Designing a minibinder against a Prunus TPR domain protein

An aspartate in a loop stood out at this site, a small charged residue beside a broad helical patch rich in phenylalanine. It belonged to an At2g35280-like TPR domain-containing protein from Prunus, and the sequence used may represent just one domain. All structures and outcomes here came from computational prediction rather than measurement, so real binding may differ.

Target sequence: MNSKYFTTVGGKRRKHIHLEMPQAFIPELAWFKVMLYVATQSSEDLFRMASVCPLFQTLANTPQVWNTISMAKYPDHPSWYHDNPAVQLFLQQCRACENPESIFREAFEVFFMQGNVEALYGMRIAATAGHMEAAYYVDFLACLELVSQKRMH

Starting minibinder, 65 residues: MSPIMQEIRKLIYGIFMSKMLIFYHKQKIEEGKDVEENIKKVEESEKEVEENGKKAQELTLELLA

Folding the sequences together gives this model.
């Protein structure tokens, strides 16, 4: 390791050992962008990355990461996670940070199970945030509603 | 909501539920639990997805025609 010395502390010059670490050359913002991408692909890989050091743990536990983290590991079936507090906390955090998949899952149940058309507002929010299945249902349901109204006339 | 849209809505929710059952039973197969019974459940749920999908498509085409 090629050590380098830091300069003066307290107005007096001292030789310091400079630690060169590979991650130190990559700005925190670049690591954050990498973590956001990893979060979209795999929550498991994100959490493995978060365990590496306190900086990554802090970056992984931000609202922006929770807003984009993949929920694919836990498909939407409420009864499967009833007795798993860690999964419940994960799902709650995604919802609290307005994760588009969380918004979509709630809107889907409210509309398709309960028949409440107010759920389309949530589907539009998720679609605007880039949720592809929500965008499909927004278009599909808008088309069916328009045609249904015409047939009633 | 029109009666046809109500039926399509229920079919889409039923397909969602059947797909979740397929996921659940496939997990049990991977865990080696009651493998033959879970294979039958997957096949039953796959048939339900196909049948409900055909019905939903047919009703959608009728509504859009």
């Amino acid at each position: 390791m090629n050590s380098k010395y830091f300069t003066t502390v307290g107005g007096k010059r001292r030789k310091h050992i400079h630690l060169e670490m590979p991650q130190a050359f990559i700005p925190e913002l670049a690591w954050f962008k990498v973590m956001l991408y990893v979060a979209t692909q795999s929550s498991e890989d994100l959490f493995r990355m978060a365990s590496v050091c306190p900086l990554f743990q802090t970056l992984a536990n931000t609202p922006q990461v929770w807003n984009t983290i993949s929920m694919a590991k836990y498909p939407d079936h409420p009864s499967w996670y009833h007795d798993n507090p860690a999964v419940q906390l994960f799902l709650q955090q995604c919802r609290a940070c307005e994760n588009p998949e969380s918004i979509f899952r709630e809107a889907f149940e409210v509309f398709f199970m309960q028949g409440n058309v107010e759920a389309l507002y949530g589907m539009r929010i998720a679609a605007t945030a880039g949720h592809m299945e929500a965008a499909y249902y927004v278009d599909f349901l808008a088309c069916l509603e328009l045609v249904s109204q015409k047939r009633m006339h | 909501m029109s009666p046809i849209m109500q039926e399509i809505r229920k079919l889409i929710y039923g397909i969602f539920m059947s797909k979740m059952l397929i996921f659940y039973h496939k997990q049990k197969i991977e865990e080696g639990k009651d493998v033959e019974e879970n294979i039958k459940k997957v096949e039953e749920s796959e048939k339900e997805v196909e049948e409900n999908g055909k019905k939903a498509q047919e009703l959608t085409l009728e509504l859009l025609a």

Each mutant was made from the working design, meaning the best design up to that point, and compared with it. Mutations always refer to the binder.

Mutant 1. M5R replaced a methionine in helix 1 with a positively charged arginine. The starting design had no reliable placement on the target, so the contacts of M5 were unknown. Introducing the mutation brought a decline in predicted binding. The mutant could not be placed reliably either, leaving the decline unexplained.

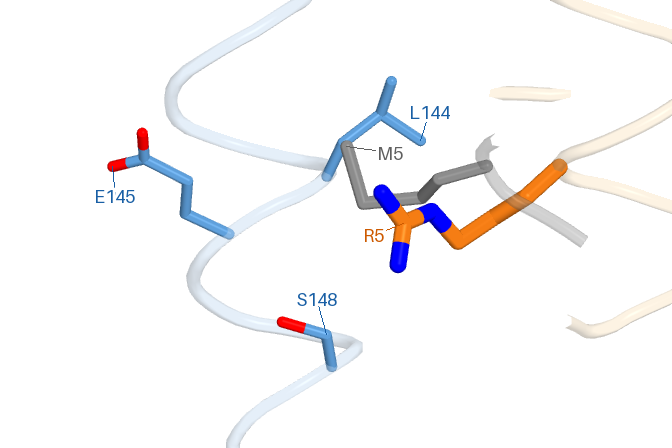
M5R near target L144, E145 and S148, with the old side chain in gray, the new one in orange and target residues in blue. Only one of the repeated predictions is pictured each time, with dashes for its possible hydrogen bonds; only those that persist from model to model count as bonds in the text.

Mutant 2. I12V and Y13H shrank two neighbouring side chains in helix 1, neither with known partners. Given these mutations, the mutant was expected to fall short of the working design in binding. Its position remained uncertain, and the two effects could not be separated.

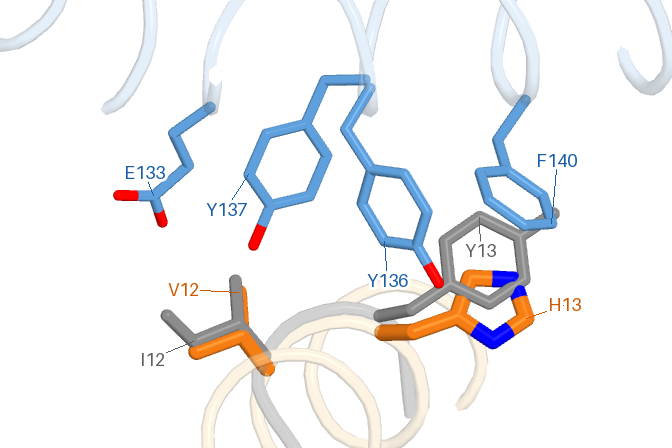
I12V and Y13H near target E133, Y136, Y137 and F140, with the old binder laid onto the new pose.

Mutant 3. F16L exchanged an aromatic ring in helix 1, its contacts also unknown, for a branched aliphatic group. When binding was modelled, the result was a loss relative to the working design. No dependable structure emerged to show why.

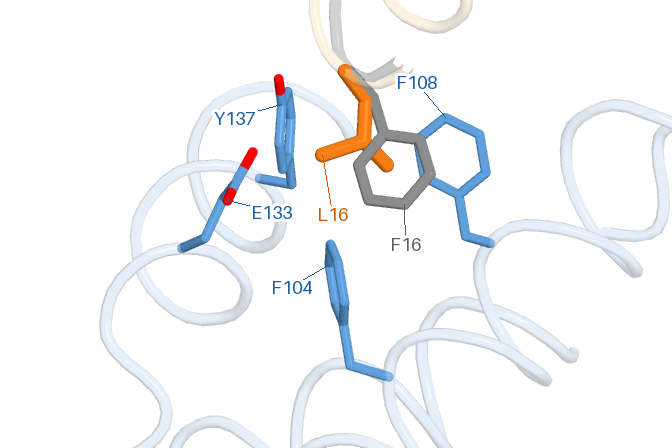
F16L near target F104, F108, E133 and Y137, with the old binder laid onto the new pose.

Mutant 4. A65S added a hydroxyl to the binder's last residue, which lay outside the helices and had no established partner. Introducing it produced no appreciable shift in predicted binding. The placement stayed unresolved, and alanine was retained.

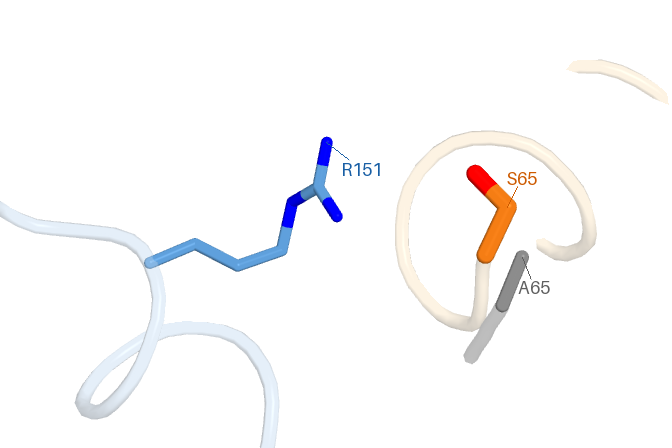
A65S shown with target R151.

Mutant 5. R9K kept a positive charge in helix 1 but removed arginine's guanidinium group, whose contacts were undetermined. With lysine, the mutant was expected to bind less well than the working design. The pose was still doubtful, though the result hinted that charge alone was not enough here.

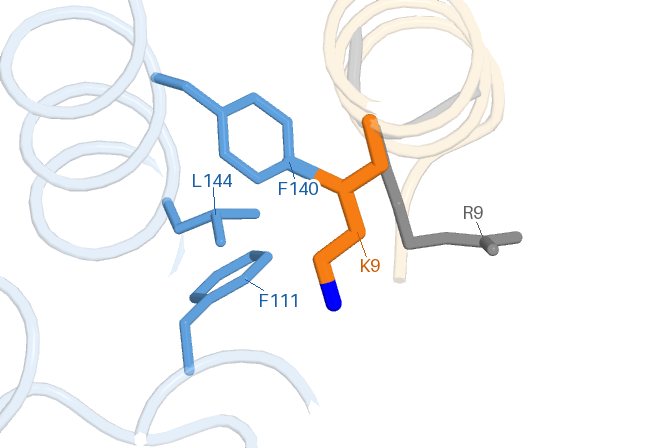
R9K near target F111, F140 and L144, with the old binder laid onto the new pose.

Mutant 6. R9L replaced the same arginine with hydrophobic leucine. The computed result was a loss of binding relative to the working design. Again no contacts could be trusted to explain it, and the starting sequence remained the working design.

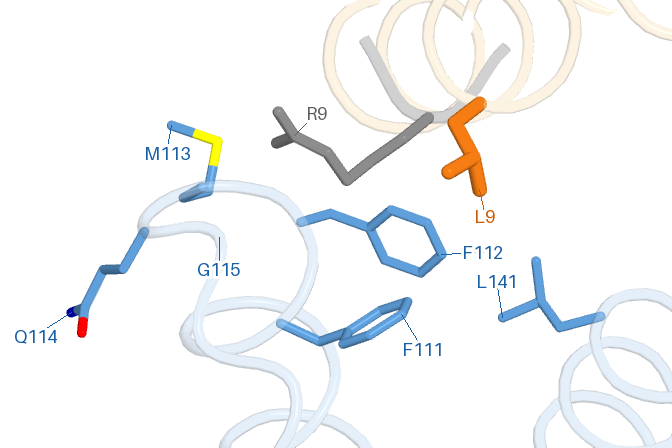
R9L shown with target F111 through G115 and L141.

Mutant 7. F16Y in helix 1 and L63Y in helix 2 put tyrosines at two positions with no established contacts. Introducing them improved predicted binding, and both were carried forward. The binder now had a credible pose. Its Y16 lay against target F108, while its Y63 touched target L144, V147 and S148, hydrogen bonded to S148 and made a backbone hydrogen bond to target R151. Tyrosine suits surfaces that mix hydrophobic and polar groups, but this mutant could not apportion the credit.

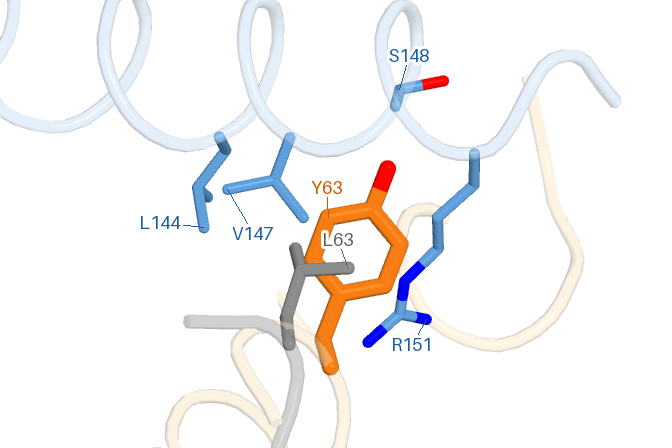
L63Y shown with target L144, V147, S148 and R151.

Mutant 8. M20Q placed an amide in helix 1, where methionine had rested against target P75. Given this mutation, the mutant was expected to surpass the working design in binding by a wide margin, and it took over that role. Binder Q20 packed against target D76 and hydrogen bonded to its backbone, while binder F23 gained contact with target A72. Loops often leave backbone groups available, and glutamine probably satisfied one that methionine could not.

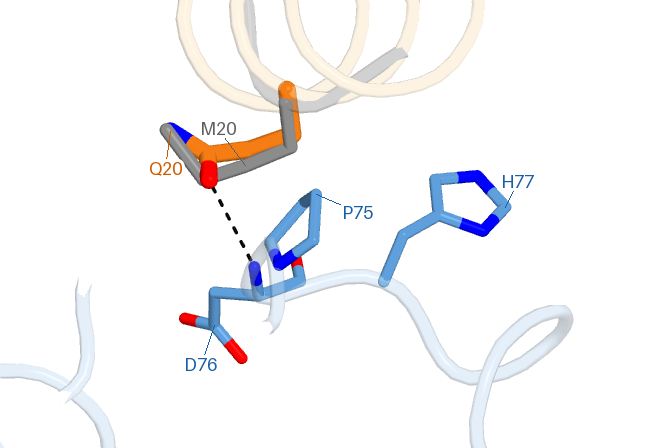
M20Q shown with target P75, D76 and H77.

Mutant 9. I12A cut back a helix 1 isoleucine nestled among target F108, F112, Y137 and F140. Introducing it caused a steep decline in predicted binding. The binder could no longer be placed with confidence. Alanine was probably too small to fill this aromatic pocket, suggesting that isoleucine served as an anchor.

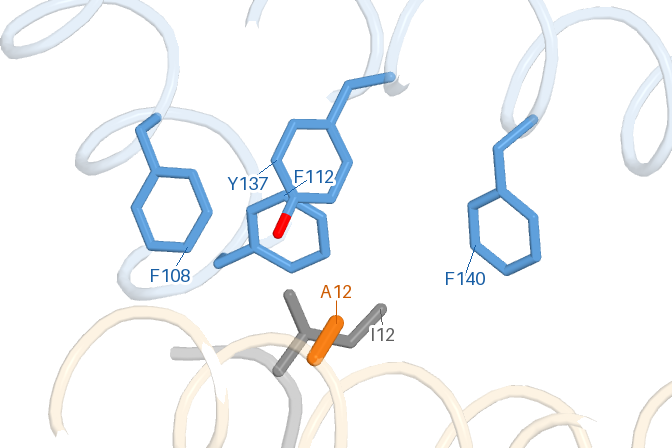
I12A shown with target F108, F112, Y137 and F140.

Mutant 10. Y13P put proline into helix 1, where tyrosine had touched target F108, F112 and M113. The mutant was expected to fall short of the working design in binding. Proline kept the contacts with F112 and M113 but lost F108, and a hydrogen bond from binder R9 moved from the backbone of target F112 to that of F111. Both the missing aromatic ring and proline's tendency to distort helices may have contributed.

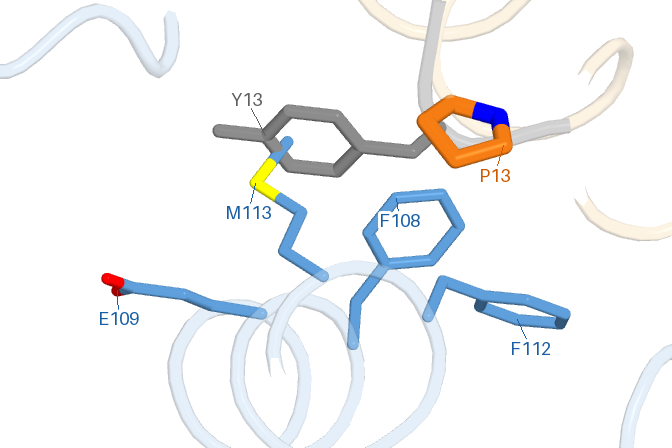
Y13P shown with target F108, E109, F112 and M113.

Mutant 11. M5Y in helix 1 and Y63L in helix 2 changed two residues that touched target L144, with Y63 also making a backbone hydrogen bond to target R151. Modelled binding showed a large loss relative to the working design. Binder Y5 met target L144, E145 and S148 and hydrogen bonded to E145, while binder L63 touched only R151. Added bulk at position 5 or lost packing at 63 could have been responsible; the new contacts evidently did not compensate.

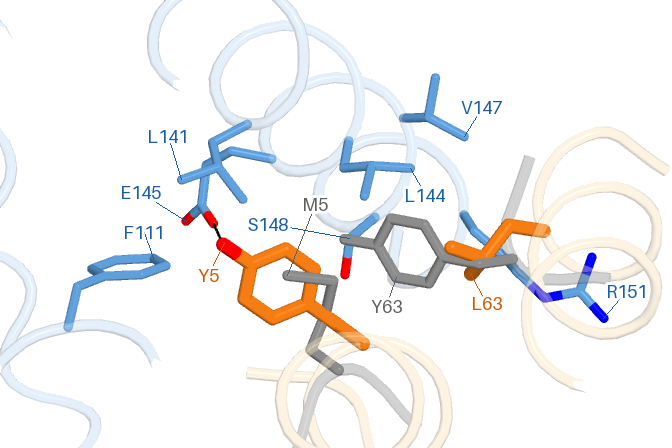
M5Y and Y63L shown with target residues including L144, E145, V147, S148 and R151.

Mutant 12. F23K put lysine in place of a helix 1 phenylalanine that lay against target A72 and P75. Introducing it improved predicted binding, and it joined the working design. Binder K23 kept the P75 contact, while binder Q27 gained packing with P75 and a hydrogen bond to the A72 backbone. Binder M17 and L21 lost touch with target H77. Removing the rigid ring may have let Q27 settle against the loop.

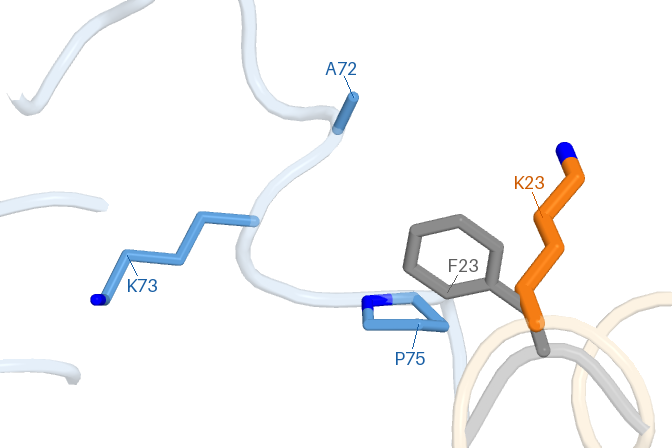
F23K shown with target A72, K73 and P75.

Mutant 13. Y16F removed the hydroxyl from a tyrosine that by now hydrogen bonded to target D76 and packed against D76, F104 and F108. The mutant was expected to fall far short of the working design in binding. Phenylalanine still touched D76 and F108, but the hydrogen bond and the F104 contact were gone. So small a chemical change pointed to the hydroxyl's bond with the aspartate as a major contributor.

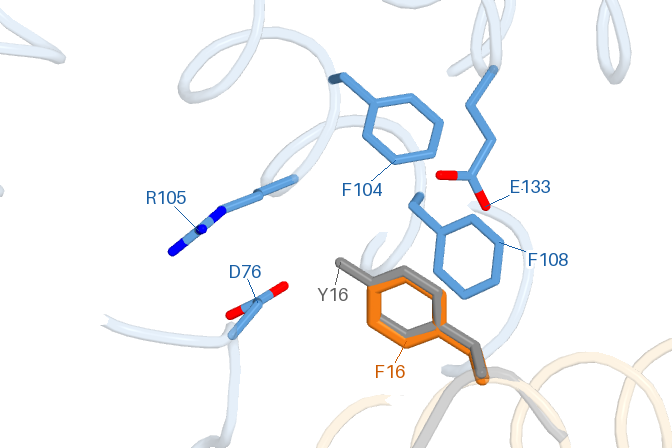
Y16F shown with target D76, F104, R105, F108 and E133.

Mutant 14. Y63F made the same exchange in helix 2, where tyrosine rested on target L144 and V147. Computed binding was roughly at parity with the working design, which kept its tyrosine. Binder F63 held both contacts, adding target S148 and a backbone hydrogen bond to target R151. On this hydrophobic patch, the ring seemed sufficient without its hydroxyl.

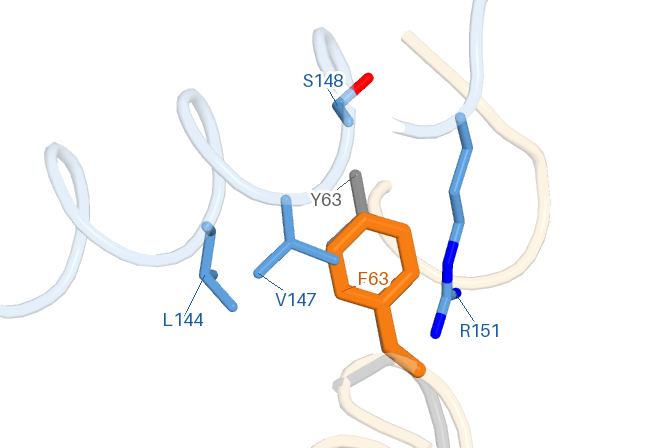
Y63F shown with target L144, V147, S148 and R151.

Mutant 15. Y13R and K23E altered two charges along helix 1. The tyrosine had covered target F108, F112 and M113, and the lysine had touched target P75. Introducing the pair brought a sharp decline in predicted binding. No trustworthy pose remained. Arginine may have suited the hydrophobic patch poorly, or glutamate may have been repelled by the loop bearing target D76, but neither mutation was tested alone.

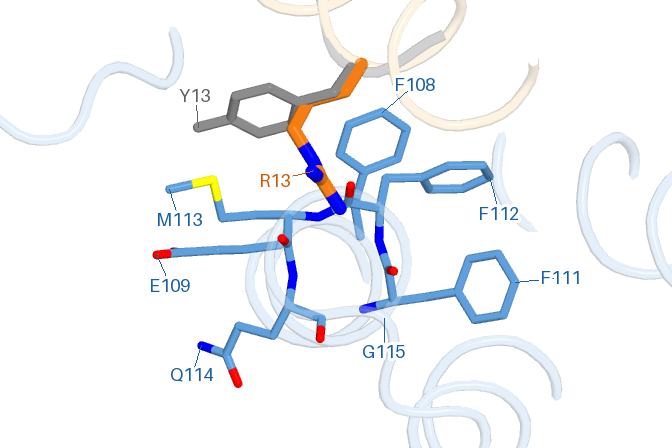
Y13R near target F108, E109, F112 and M113, with the mutant laid onto the earlier design's pose.

Mutant 16. M1S shortened the binder's first residue, which preceded helix 1 and touched target F111. The mutant was expected to roughly equal the working design in binding, and methionine stayed. Serine found no consistent partner, and binder R9 lost its hydrogen bonds to the backbone of target F112 and M113. Those bonds and the F111 contact therefore appeared dispensable in this setting.

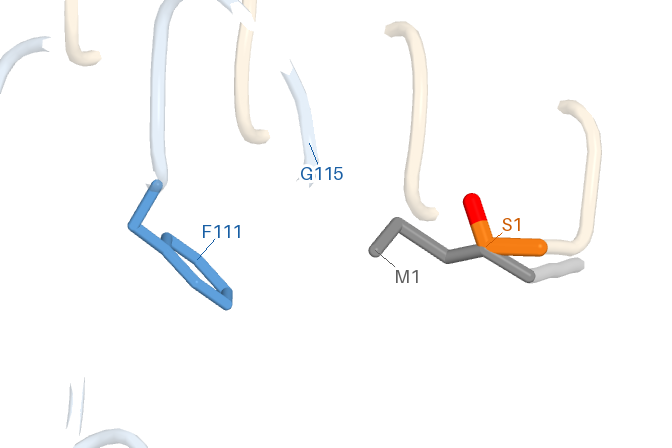
M1S shown with target F111 and G115.

Mutant 17. Y16K substituted lysine for the helix 1 tyrosine that bonded to target D76 and touched target F104 and F108. When binding was modelled, the result was a heavy loss relative to the working design. Lysine kept the F108 contact and formed a salt bridge with target E133, but left D76 and F104. The new charge pair apparently could not replace the ring and hydroxyl.

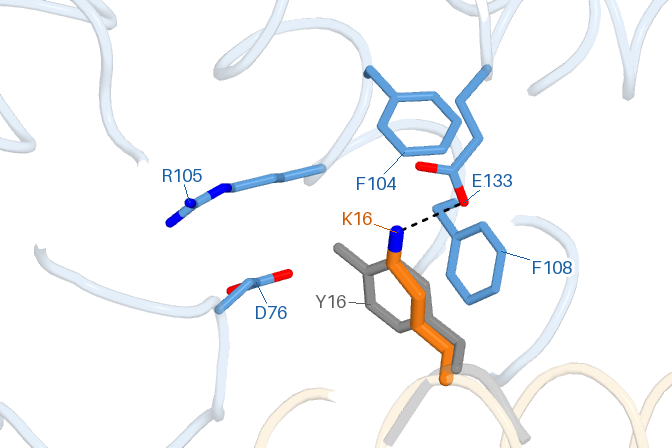
Y16K shown with target D76, F104, R105, F108 and E133.

Mutant 18. Y16M put a flexible hydrophobic chain where that tyrosine had linked target D76, F104 and F108. Introducing it produced a large decline in predicted binding. Methionine reached only F108, although binder Q20 gained contact with target P75. Like phenylalanine and lysine, it lost the D76 hydrogen bond and the F104 contact, a plausible common cause for all three results.

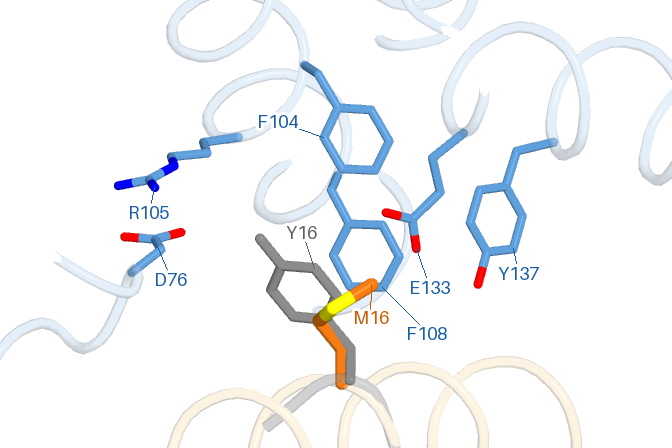
Y16M shown with target D76, F104, R105, F108, E133 and Y137.

The best design overall was mutant 12, carrying F16Y, M20Q, F23K and L63Y. It was predicted to bind far better than the starting design, with a confidently modelled interface.

Final sequence: MSPIMQEIRKLIYGIYMSKQLIKYHKQKIEEGKDVEENIKKVEESEKEVEENGKKAQELTLEYLA

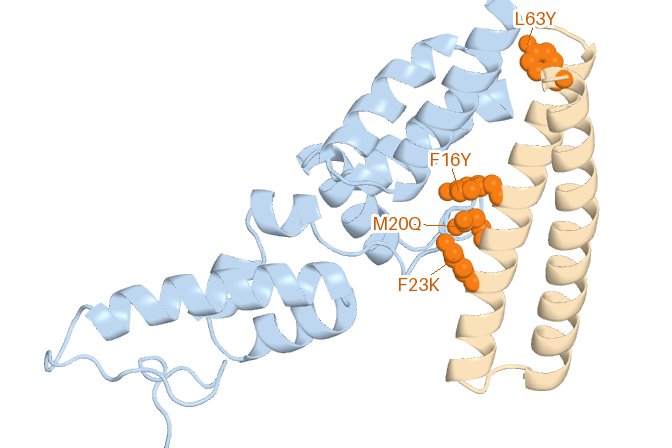
The whole final complex, with the target in pale blue, the binder in pale orange and the side chains that differ from the start as orange spheres.

The predictions favored a binder whose first helix joined the target's aromatic patch to the neighbouring loop. On the patch, they favored substantial hydrophobic side chains: isoleucine at binder position 12, among target F108, F112, Y137 and F140, and tyrosine at 13. Binder position 16 called for tyrosine, with its ring against the phenylalanines and its hydroxyl bonded to target D76. Along the loop, glutamine at binder position 20 and lysine at 23 were preferred to the original hydrophobic residues, with binder Q20 and Q27 bonding to the target's backbone.

In helix 2, either tyrosine or phenylalanine at position 63 served against target L144 and V147. Arginine was preferred at binder position 9, though it was tested only before a reliable pose appeared, and both chain ends tolerated serine. The predictions argued against shrinking position 12, putting proline at 13, combining Y13R with K23E or M5Y with Y63L, and, most consistently, giving up the tyrosine at 16.